The site on this target, an ABM domain-containing protein from a Gammaproteobacteria bacterium, posed a problem of mixed chemistry. Aromatic, aliphatic and proline side chains lay among lysines, arginines and acidic residues, spread over helices, strands and loops. A binder had to cover the nonpolar surface while leaving the neighbouring charges with either water or a suitable partner.

Target sequence: METFVITLSAKPGAEDKVADFYVSQQAEYDNADGFISRQLLKAKTGTMLEAVKQRYTAEELAKHPEQGHSHDEPATHFIIIEQWESVDKRMEFSQSRDKGPERELFPNLMPDHTHEFYTDITP

The starting design was a helical minibinder of 78 residues, which met the target mainly through helices 2, 3 and 4 and its C-terminus.

Starting sequence: SAHERKKQELKRQLREAVRARSMDAILQILGAVTNEEVSALMAALAEVYAEVRRQGDEEGARMIGRAASLLFHFERIQ

Backbone model:
Amino acid sequence: METFVITLSAKPGAEDKVADFYVSQQAEYDNADGFISRQLLKAKTGTMLEAVKQRYTAEELAKHPEQGHSHDEPATHFIIIEQWESVDKRMEFSQSRDKGPERELFPNLMPDHTHEFYTDITP
Amino acid sequence: SAHERKKQELKRQLREAVRARSMDAILQILGAVTNEEVSALMAALAEVYAEVRRQGDEEGARMIGRAASLLFHFERIQ
């Protein structure tokens, strides 16, 4: 079993469109040879900041950089976690797909992304 | 050829977006191509990247490089 993880972010205001797109893909995955499971995670943006503010004083927090994301609406981060029988099966799935619908998503995305296979190192 | 004409059109659009420092404009260009045009787009990105590198435009090169990486991610990985 191989774990594949994709990360990316929606532009501010585009989070629902990006979420809906990835939800709509589920049928393609369900029919793919070698597919096991998929988890679509959307960041609860601001939850950690609020939790930290409830536990620490403003003076304690003043040492932490707060610039950048407080000036504009924040991007919404997504993590997509997939389980596959093999690396080859995941790559075959990628190669078999029509990418036209996915390209239409580009204007709604931040350019930063990651993708990789991972080993579970949990004891 | 249609491929060469499309490539040259895309290069013009990409250069304009780089001059404007607009990542949004670049992403719009990427989103607008058809499956048949992806080959021309990849070639256009590579050629504009080389152009902006030769000009010493490091920010422009970063912008094009990020776009090329995103396109590869969707076309080849995702």

Every structure and binding outcome described here was computationally predicted, not measured. A script chose the swaps, and each candidate was built on and compared with the template, meaning the best design up to that point. Swaps always refer to binder residues.

## Candidate 1

In p.Gln28Val/p.Gln78Val, two glutamines became small branched residues. Gln28 on helix 2 had rested on target Pro107, while the terminal Gln78 had packed against target Ile6 and Tyr22 and hydrogen-bonded to Tyr22 and, through its backbone, Arg97.

The pair was predicted to be neutral, and the template stayed unchanged. Val28 still met Pro107, and Val78 lay against target Phe4 and Ile6, with backbone bonds to Arg90 and Arg97. These contacts may have offset the loss of Tyr22.

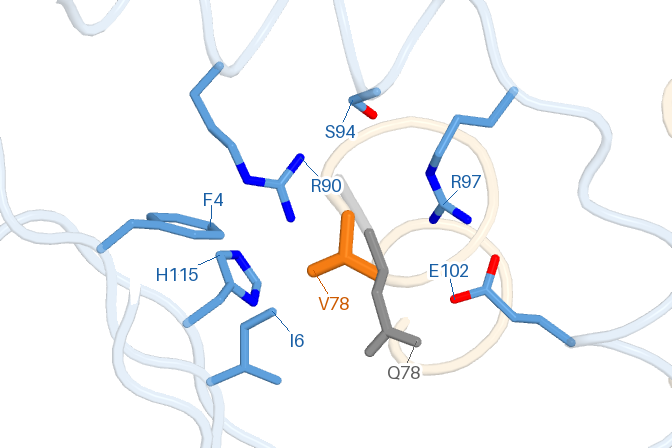
The p.Gln78Val swap, with the old side chain in gray, the new one in orange, and target residues including Phe4, Ile6, Arg90 and Arg97 in blue. These views use one predicted model apiece and draw its polar contacts as dashes; some don't hold up in repeat predictions, and the text doesn't count them.

## Candidate 2

The swaps p.Leu27Met/p.Gln28Glu altered neighbours on helix 2. Leu27 had only grazed target Lys11, Phe106, Pro107 and Leu109, and Gln28 had contacted Pro107.

This candidate outperformed the starting design in silico and became the template. Met27 packed against target Phe106, Leu109 and Pro111, while Glu28 stayed on Pro107. Elsewhere, binder Gln78 gained hydrogen bonds to target Ser94 and Glu102, and binder Ser69 lost its bond to target His113. The longer, flexible methionine plausibly reached a nonpolar patch that leucine could not fill, although the swaps were not tested separately.

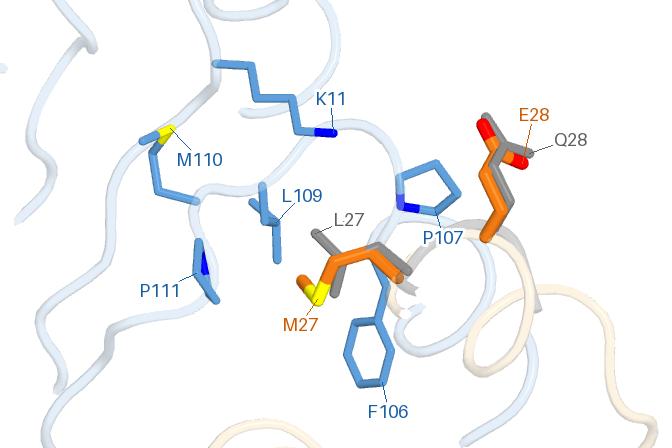
The p.Leu27Met/p.Gln28Glu swaps beside target Phe106, Pro107, Leu109 and Pro111.

## Candidate 3

On helix 4, p.Phe74Leu replaced a ring that had lain against target Glu102, Phe106 and His113. The residue's backbone had hydrogen-bonded to target Lys99.

The leucine version ranked higher and was carried forward. Leu74 kept the backbone bond and nestled among target Lys99, Glu102, Arg103 and Phe106, while binder Leu70 shifted from target Phe106 to Pro111. Long charged side chains have nonpolar stems, and leucine probably fitted those of Lys99 and Arg103 better than the rigid ring had.

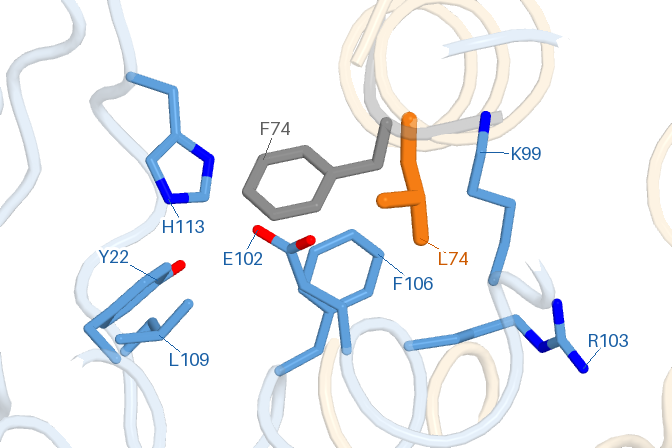
The p.Phe74Leu swap among target Lys99, Glu102, Arg103, Phe106 and His113.

## Candidate 4

With p.Arg76Phe, an aromatic ring replaced a helix 4 arginine that, in the template, only brushed target Met91, Ser94 and Lys99.

The swap was predicted to be beneficial and joined the template. Phe76 made equally marginal contact, so its own packing did not explain the result. Nearby, binder Ile77 gained a backbone bond to target Arg90, and binder Gln78 gained packing on target His115 but lost its backbone bond to Ser94. The effect may have been indirect, through the seating of the C-terminus.

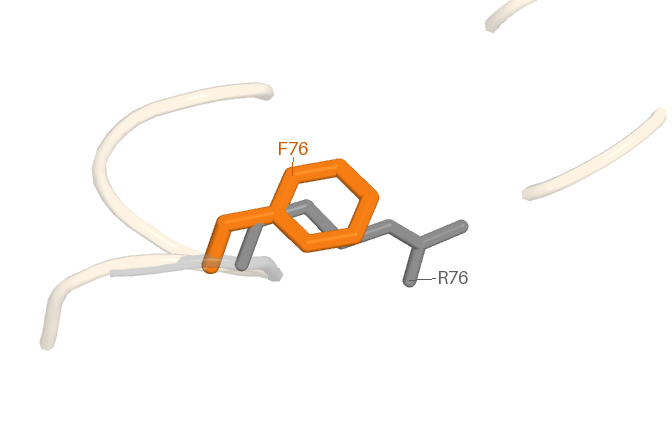
The p.Arg76Phe swap, with no target residue near enough to be drawn.

## Candidate 5

Arg66 on helix 4 had leaned on target Pro111 and formed a salt bridge with Asp112. The swap p.Arg66Ile shortened this side chain and removed its charge.

The candidate scored level with the template and was not adopted. Ile66 had no salt bridge and scarcely reached Pro111. The ion pair apparently contributed little, as is common where water competes for the charges.

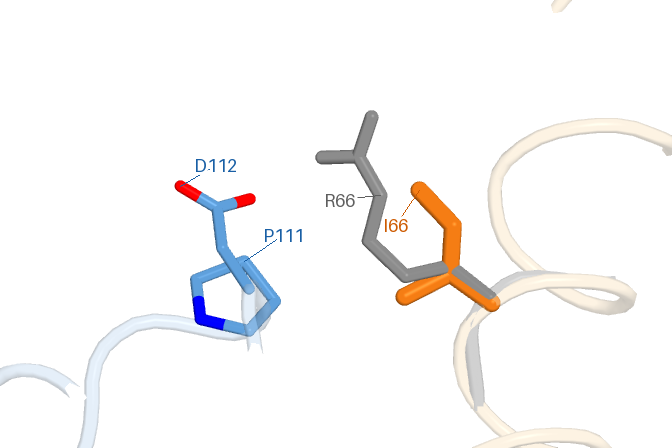
The p.Arg66Ile swap next to target Pro111 and Asp112.

## Candidate 6

In p.Met27Leu/p.Asn35Thr, position 27 reverted to leucine and a helix 3 amide became a hydroxyl. Met27 had covered target Phe106, Leu109 and Pro111, and Asn35 had hydrogen-bonded to target Asp98 and Arg103.

This combination scored far below the template. Leu27 retained only Phe106, and Thr35 bonded only to Arg103. Thinner packing and the missing link to Asp98 could each have mattered, and their shares could not be separated.

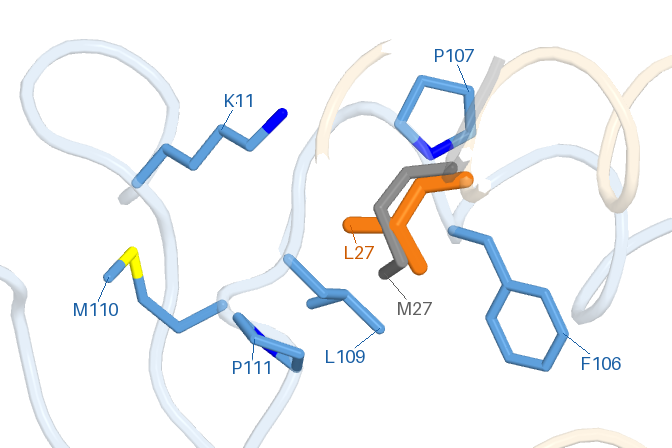
The p.Met27Leu swap with target Phe106, Leu109 and Pro111.

## Candidate 7

Both swaps in p.Arg66Ile/p.Leu74Met fell on helix 4. Arg66 had engaged target Pro111 and Asp112, and Leu74 had sat among target Lys99, Glu102, Arg103 and Phe106.

The candidate was inferior by the score. Ile66 again made little contact, while Met74 kept the backbone bond to Lys99 but packed only against Glu102 and Phe106. Since p.Arg66Ile alone had been neutral, methionine was the likelier cause, perhaps because it left the stems of Lys99 and Arg103 uncovered.

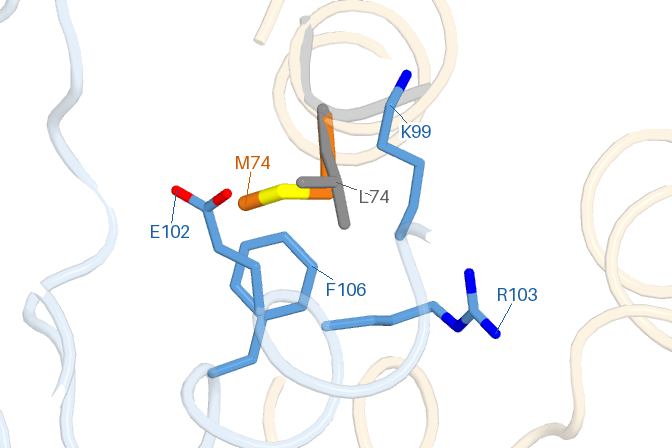
The p.Leu74Met swap among target Lys99, Glu102, Arg103 and Phe106.

## Candidate 8

The pair p.Asn35Glu/p.Gln78Asn changed helix 3 and the C-terminus. Asn35 had linked target Asp98 and Arg103. Gln78 had packed against target Ile6, Glu102 and His115, with hydrogen bonds to Arg90, Arg97 and Glu102.

In silico, the result underperformed the template by a wide margin. Glu35 formed a salt bridge with Arg103 but placed its negative charge close to Asp98. The shorter Asn78 lost Ile6 and gained a hydrogen bond to His115. Repulsion from Asp98 was a plausible cause, though neither swap was tried alone.

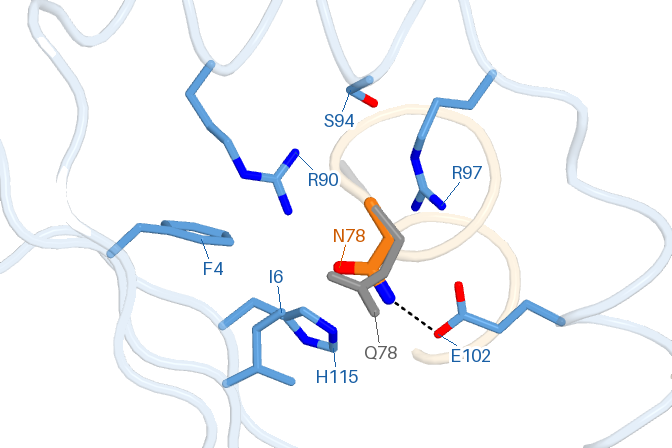
The p.Gln78Asn swap near target Ile6, Arg90, Arg97, Glu102 and His115.

## Candidate 9

Glu75 on helix 4 had formed a salt bridge with target Arg103 and held Lys99 through packing and a backbone bond. The swap p.Glu75Trp put a large, uncharged indole there.

It was predicted to be strongly deleterious. Trp75 could not be placed reliably in the model, so its contacts were unknown. Losing an acid beside two basic residues offered a tentative explanation.

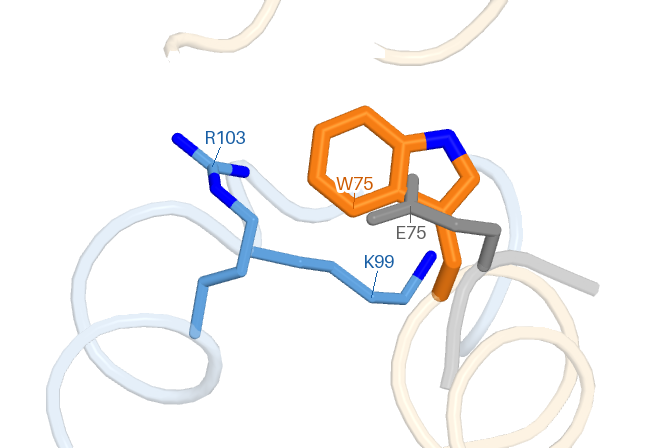
The p.Glu75Trp swap with target Lys99 and Arg103.

## Candidate 10

With p.Leu74Gln, a polar amide entered the space on helix 4 where leucine had contacted target Lys99, Glu102, Arg103 and Phe106.

The candidate ranked lower than the template. Gln74 still lay against Glu102, Arg103 and Phe106, but both the packing and the backbone bond to Lys99 disappeared. Detachment from that lysine probably accounted for the decline.

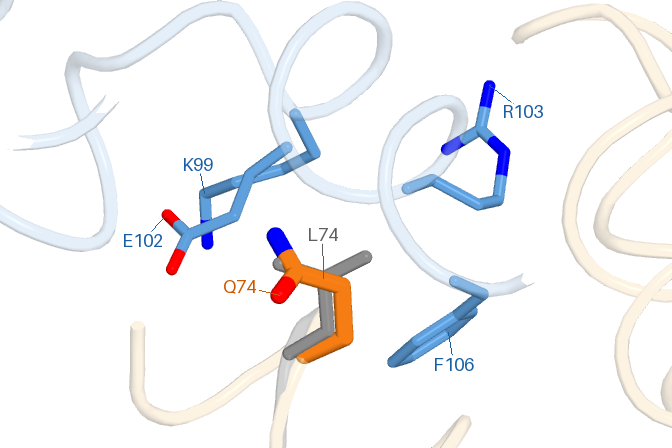
The p.Leu74Gln swap among target Lys99, Glu102, Arg103 and Phe106.

## Candidate 11

On helix 2, p.Met23Phe exchanged a flexible side chain resting on target Pro111 for an aromatic one.

This candidate was far inferior by the score. Phe23 still touched Pro111, but binder Met27, one turn along, lost target Leu109 and Pro111. The ring seemed to have kept its own contact at its neighbour's expense.

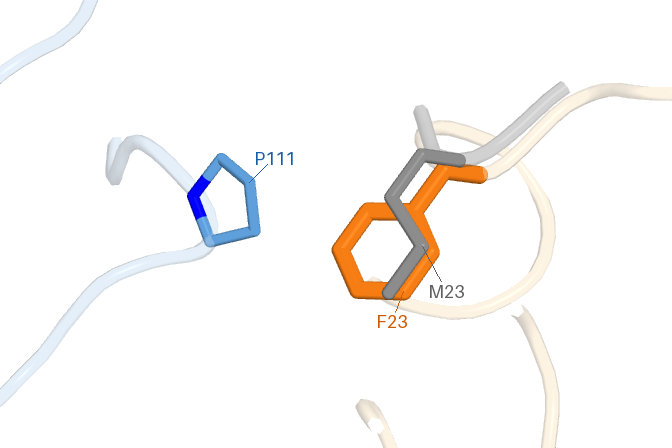
The p.Met23Phe swap beside target Pro111.

## Candidate 12

The swap p.Arg66Met placed a long, uncharged side chain on helix 4, where arginine had contacted target Pro111 and paired with Asp112.

The ranking was essentially unchanged, and the template was retained. Met66 packed against Pro111 without a salt bridge, and binder Leu70 moved from target Pro111 to Phe106. As with isoleucine, the charge at this position appeared dispensable.

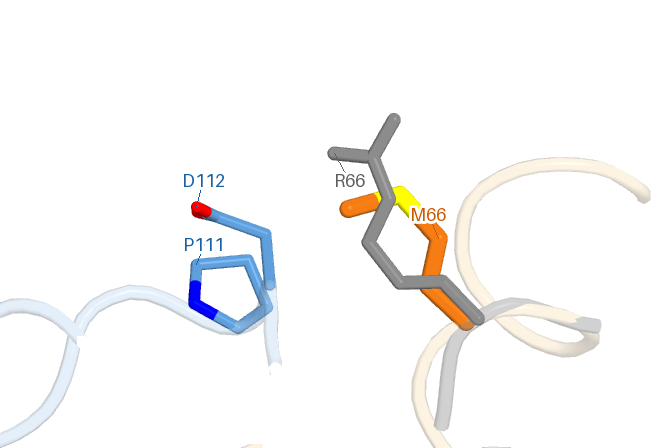
The p.Arg66Met swap next to target Pro111 and Asp112.

## Candidate 13

Two helix 2 residues changed in p.Asp24Pro/p.Leu30Ile. Asp24 had formed a salt bridge with target Lys11, and Leu30 had rested against target Phe106.

Together the swaps ranked much lower than the template. Pro24 hardly reached Lys11, Ile30 contacted target Arg103 as well as Phe106, and binder Arg66 lost its pairing with target Asp112. Proline removed a charge and may have strained the helix, but a cost from the β-branched isoleucine could not be excluded.

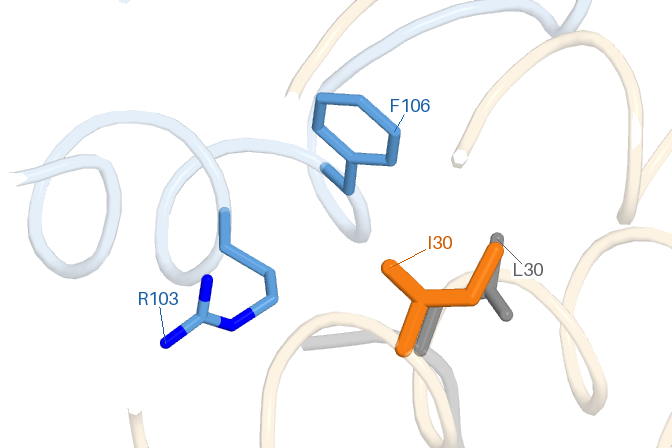
The p.Leu30Ile swap with target Arg103 and Phe106.

## Candidate 14

In p.Leu74Gln/p.Gln78Asn, two earlier swaps were combined. Leu74 had packed among target Lys99, Glu102, Arg103 and Phe106, and the terminal Gln78 had contacted target Ile6, Arg90, Arg97, Glu102 and His115.

The pair scored on a par with the template, which stayed in place. Gln74 now hydrogen-bonded to the backbone of Lys99, and Asn78 lay against Glu102 and bonded to Arg97 and His115. Binder Asn35 gained a bond to the backbone of target Gly100, while binder Glu75 lost its backbone bond to Lys99. Because Gln74 alone had underperformed, Asn78 apparently compensated, perhaps by letting it reconnect with Lys99.

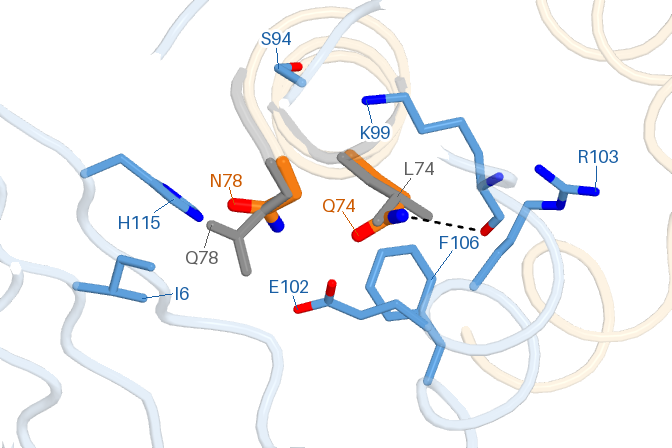
The p.Leu74Gln/p.Gln78Asn swaps with target Lys99, Glu102, Arg103, Phe106 and His115.

## Candidate 15

The swaps p.Met23Tyr/p.Glu28Ile changed helix 2 residues that faced target prolines, Met23 on Pro111 and Glu28 on Pro107.

The candidate underperformed heavily in silico. Each new residue kept its proline contact, but binder Met27 lost target Leu109 and Pro111, and binder Val38 lost target Arg103. The resemblance to p.Met23Phe suggested that a ring at position 23 displaced Met27, although Ile28 may also have contributed.

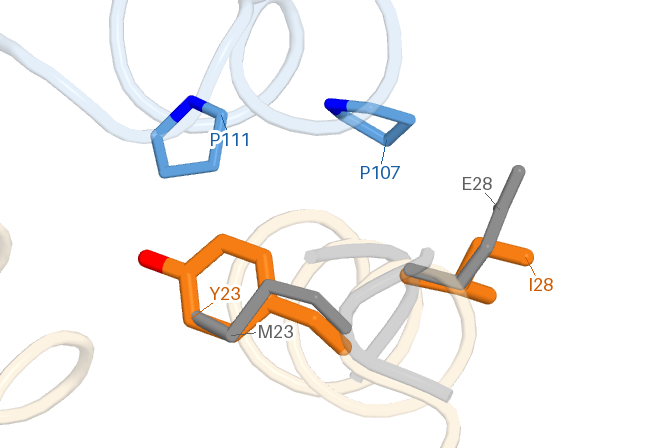
The p.Met23Tyr/p.Glu28Ile swaps beside target Pro107 and Pro111.

## Candidate 16

With p.Leu74Asn, an amide of similar size replaced the helix 4 leucine that had touched target Lys99, Glu102, Arg103 and Phe106.

The swap was predicted to be neutral and was not carried forward. Asn74 packed against Arg103 and Phe106, kept its backbone bond to Lys99, and added a side-chain bond to that lysine's backbone. Binder Phe76 also gained a backbone bond to target Ser94. The added polar contacts plausibly made up for reduced packing.

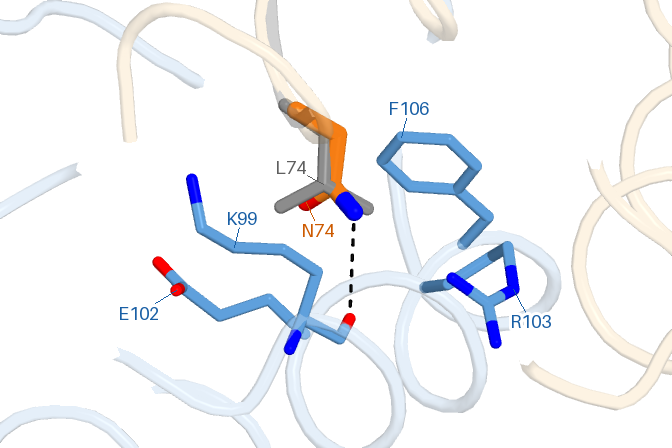
The p.Leu74Asn swap among target Lys99, Glu102, Arg103 and Phe106.

## Candidate 17

The swap p.Glu75Arg reversed the charge of the helix 4 residue that had held target Lys99 and paired with Arg103.

It scored far below the template. Arg75 lost both partners and lay against target Phe106 instead. Binder Met27 also lost target Leu109, and binder Val38 lost Arg103. Charge repulsion probably contributed, and together with the tryptophan result this suggested a preference for an acid here.

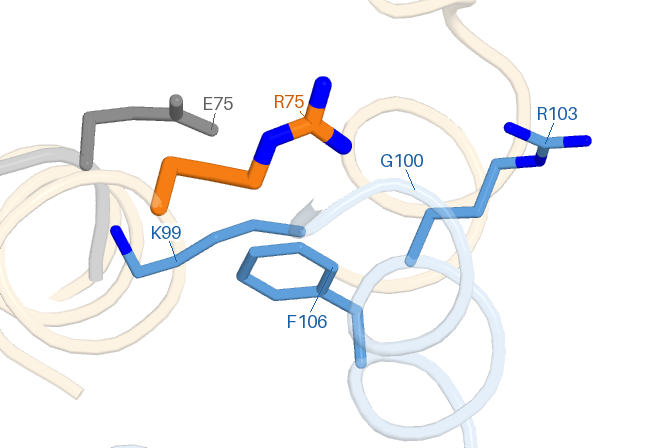
The p.Glu75Arg swap near target Lys99, Gly100, Arg103 and Phe106.

## Candidate 18

In p.Leu30Phe/p.Leu74Met, two leucines bordering target Phe106 were replaced. Leu30 had approached it from helix 2, and Leu74, on helix 4, had also contacted target Lys99, Glu102 and Arg103.

The combination ranked far lower than the template. Phe30 stayed on Phe106, Met74 kept only Glu102 and Phe106, and binder Arg66 slipped off target Pro111. Methionine had already appeared unfavorable at position 74, and the bulk of Phe30 may have added to the cost.

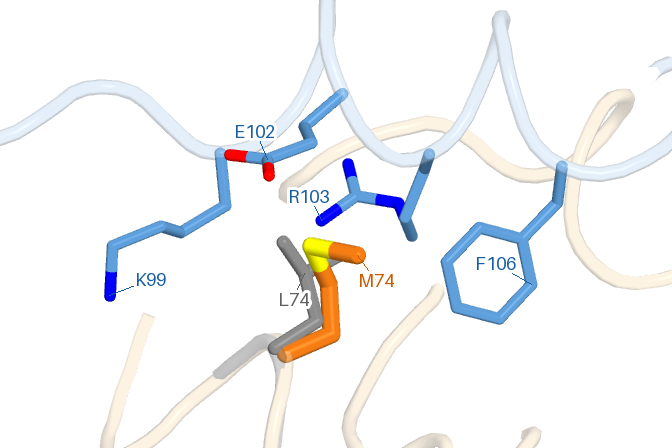
The p.Leu74Met swap with target Lys99, Glu102, Arg103 and Phe106.

## What the predictions favored

The best design was candidate 4, which carried p.Leu27Met/p.Gln28Glu/p.Phe74Leu/p.Arg76Phe. It ranked far higher than the starting design, and its interface was predicted with confidence.

Final sequence: SAHERKKQELKRQLREAVRARSMDAIMEILGAVTNEEVSALMAALAEVYAEVRRQGDEEGARMIGRAASLLFHLEFIQ

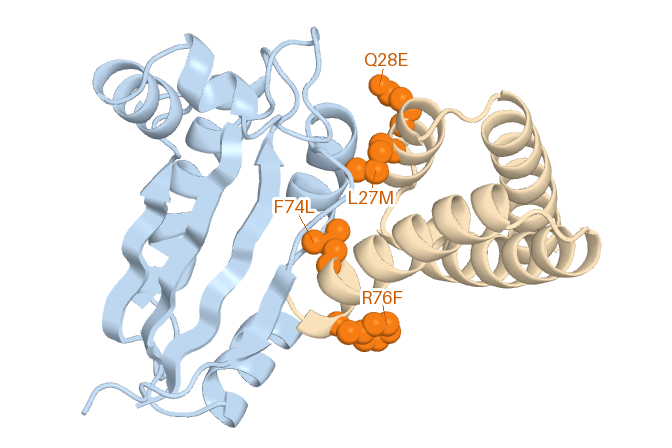
The whole final complex, with the target in pale blue, the binder in pale orange, and side chains that differ from the start as orange spheres.

The predictions favored aliphatic side chains over the target's nonpolar patch of Phe106, Leu109 and Pro111. Binder Met27 spanned it, supported by Met23, Leu30 and Leu70. Around the target's Asp98, Lys99 and Arg103, they favored an acid at binder position 75 and a neutral amide at 35. Position 74 suited leucine or asparagine, and its highest-ranking variants combined packing on target Arg103 with a hydrogen bond to Lys99.

At the C-terminus, binder Ile77 and Gln78 covered target Phe4, Ile6 and His115 and supplied backbone hydrogen bonds, with some latitude in the side chain at 78. Phenylalanine was preferred to arginine at binder position 76 despite little direct contact, and position 66 tolerated the loss of its salt bridge.

The clearest things to avoid in the binder were an aromatic ring at 23 and tryptophan or arginine at 75. Methionine at 74 was also disfavored, as was glutamine there unless accompanied by Asn78. Proline at 24, isoleucine or phenylalanine at 30, and threonine or glutamate at 35 appeared only in low-ranking double swaps, so the case against each was less certain.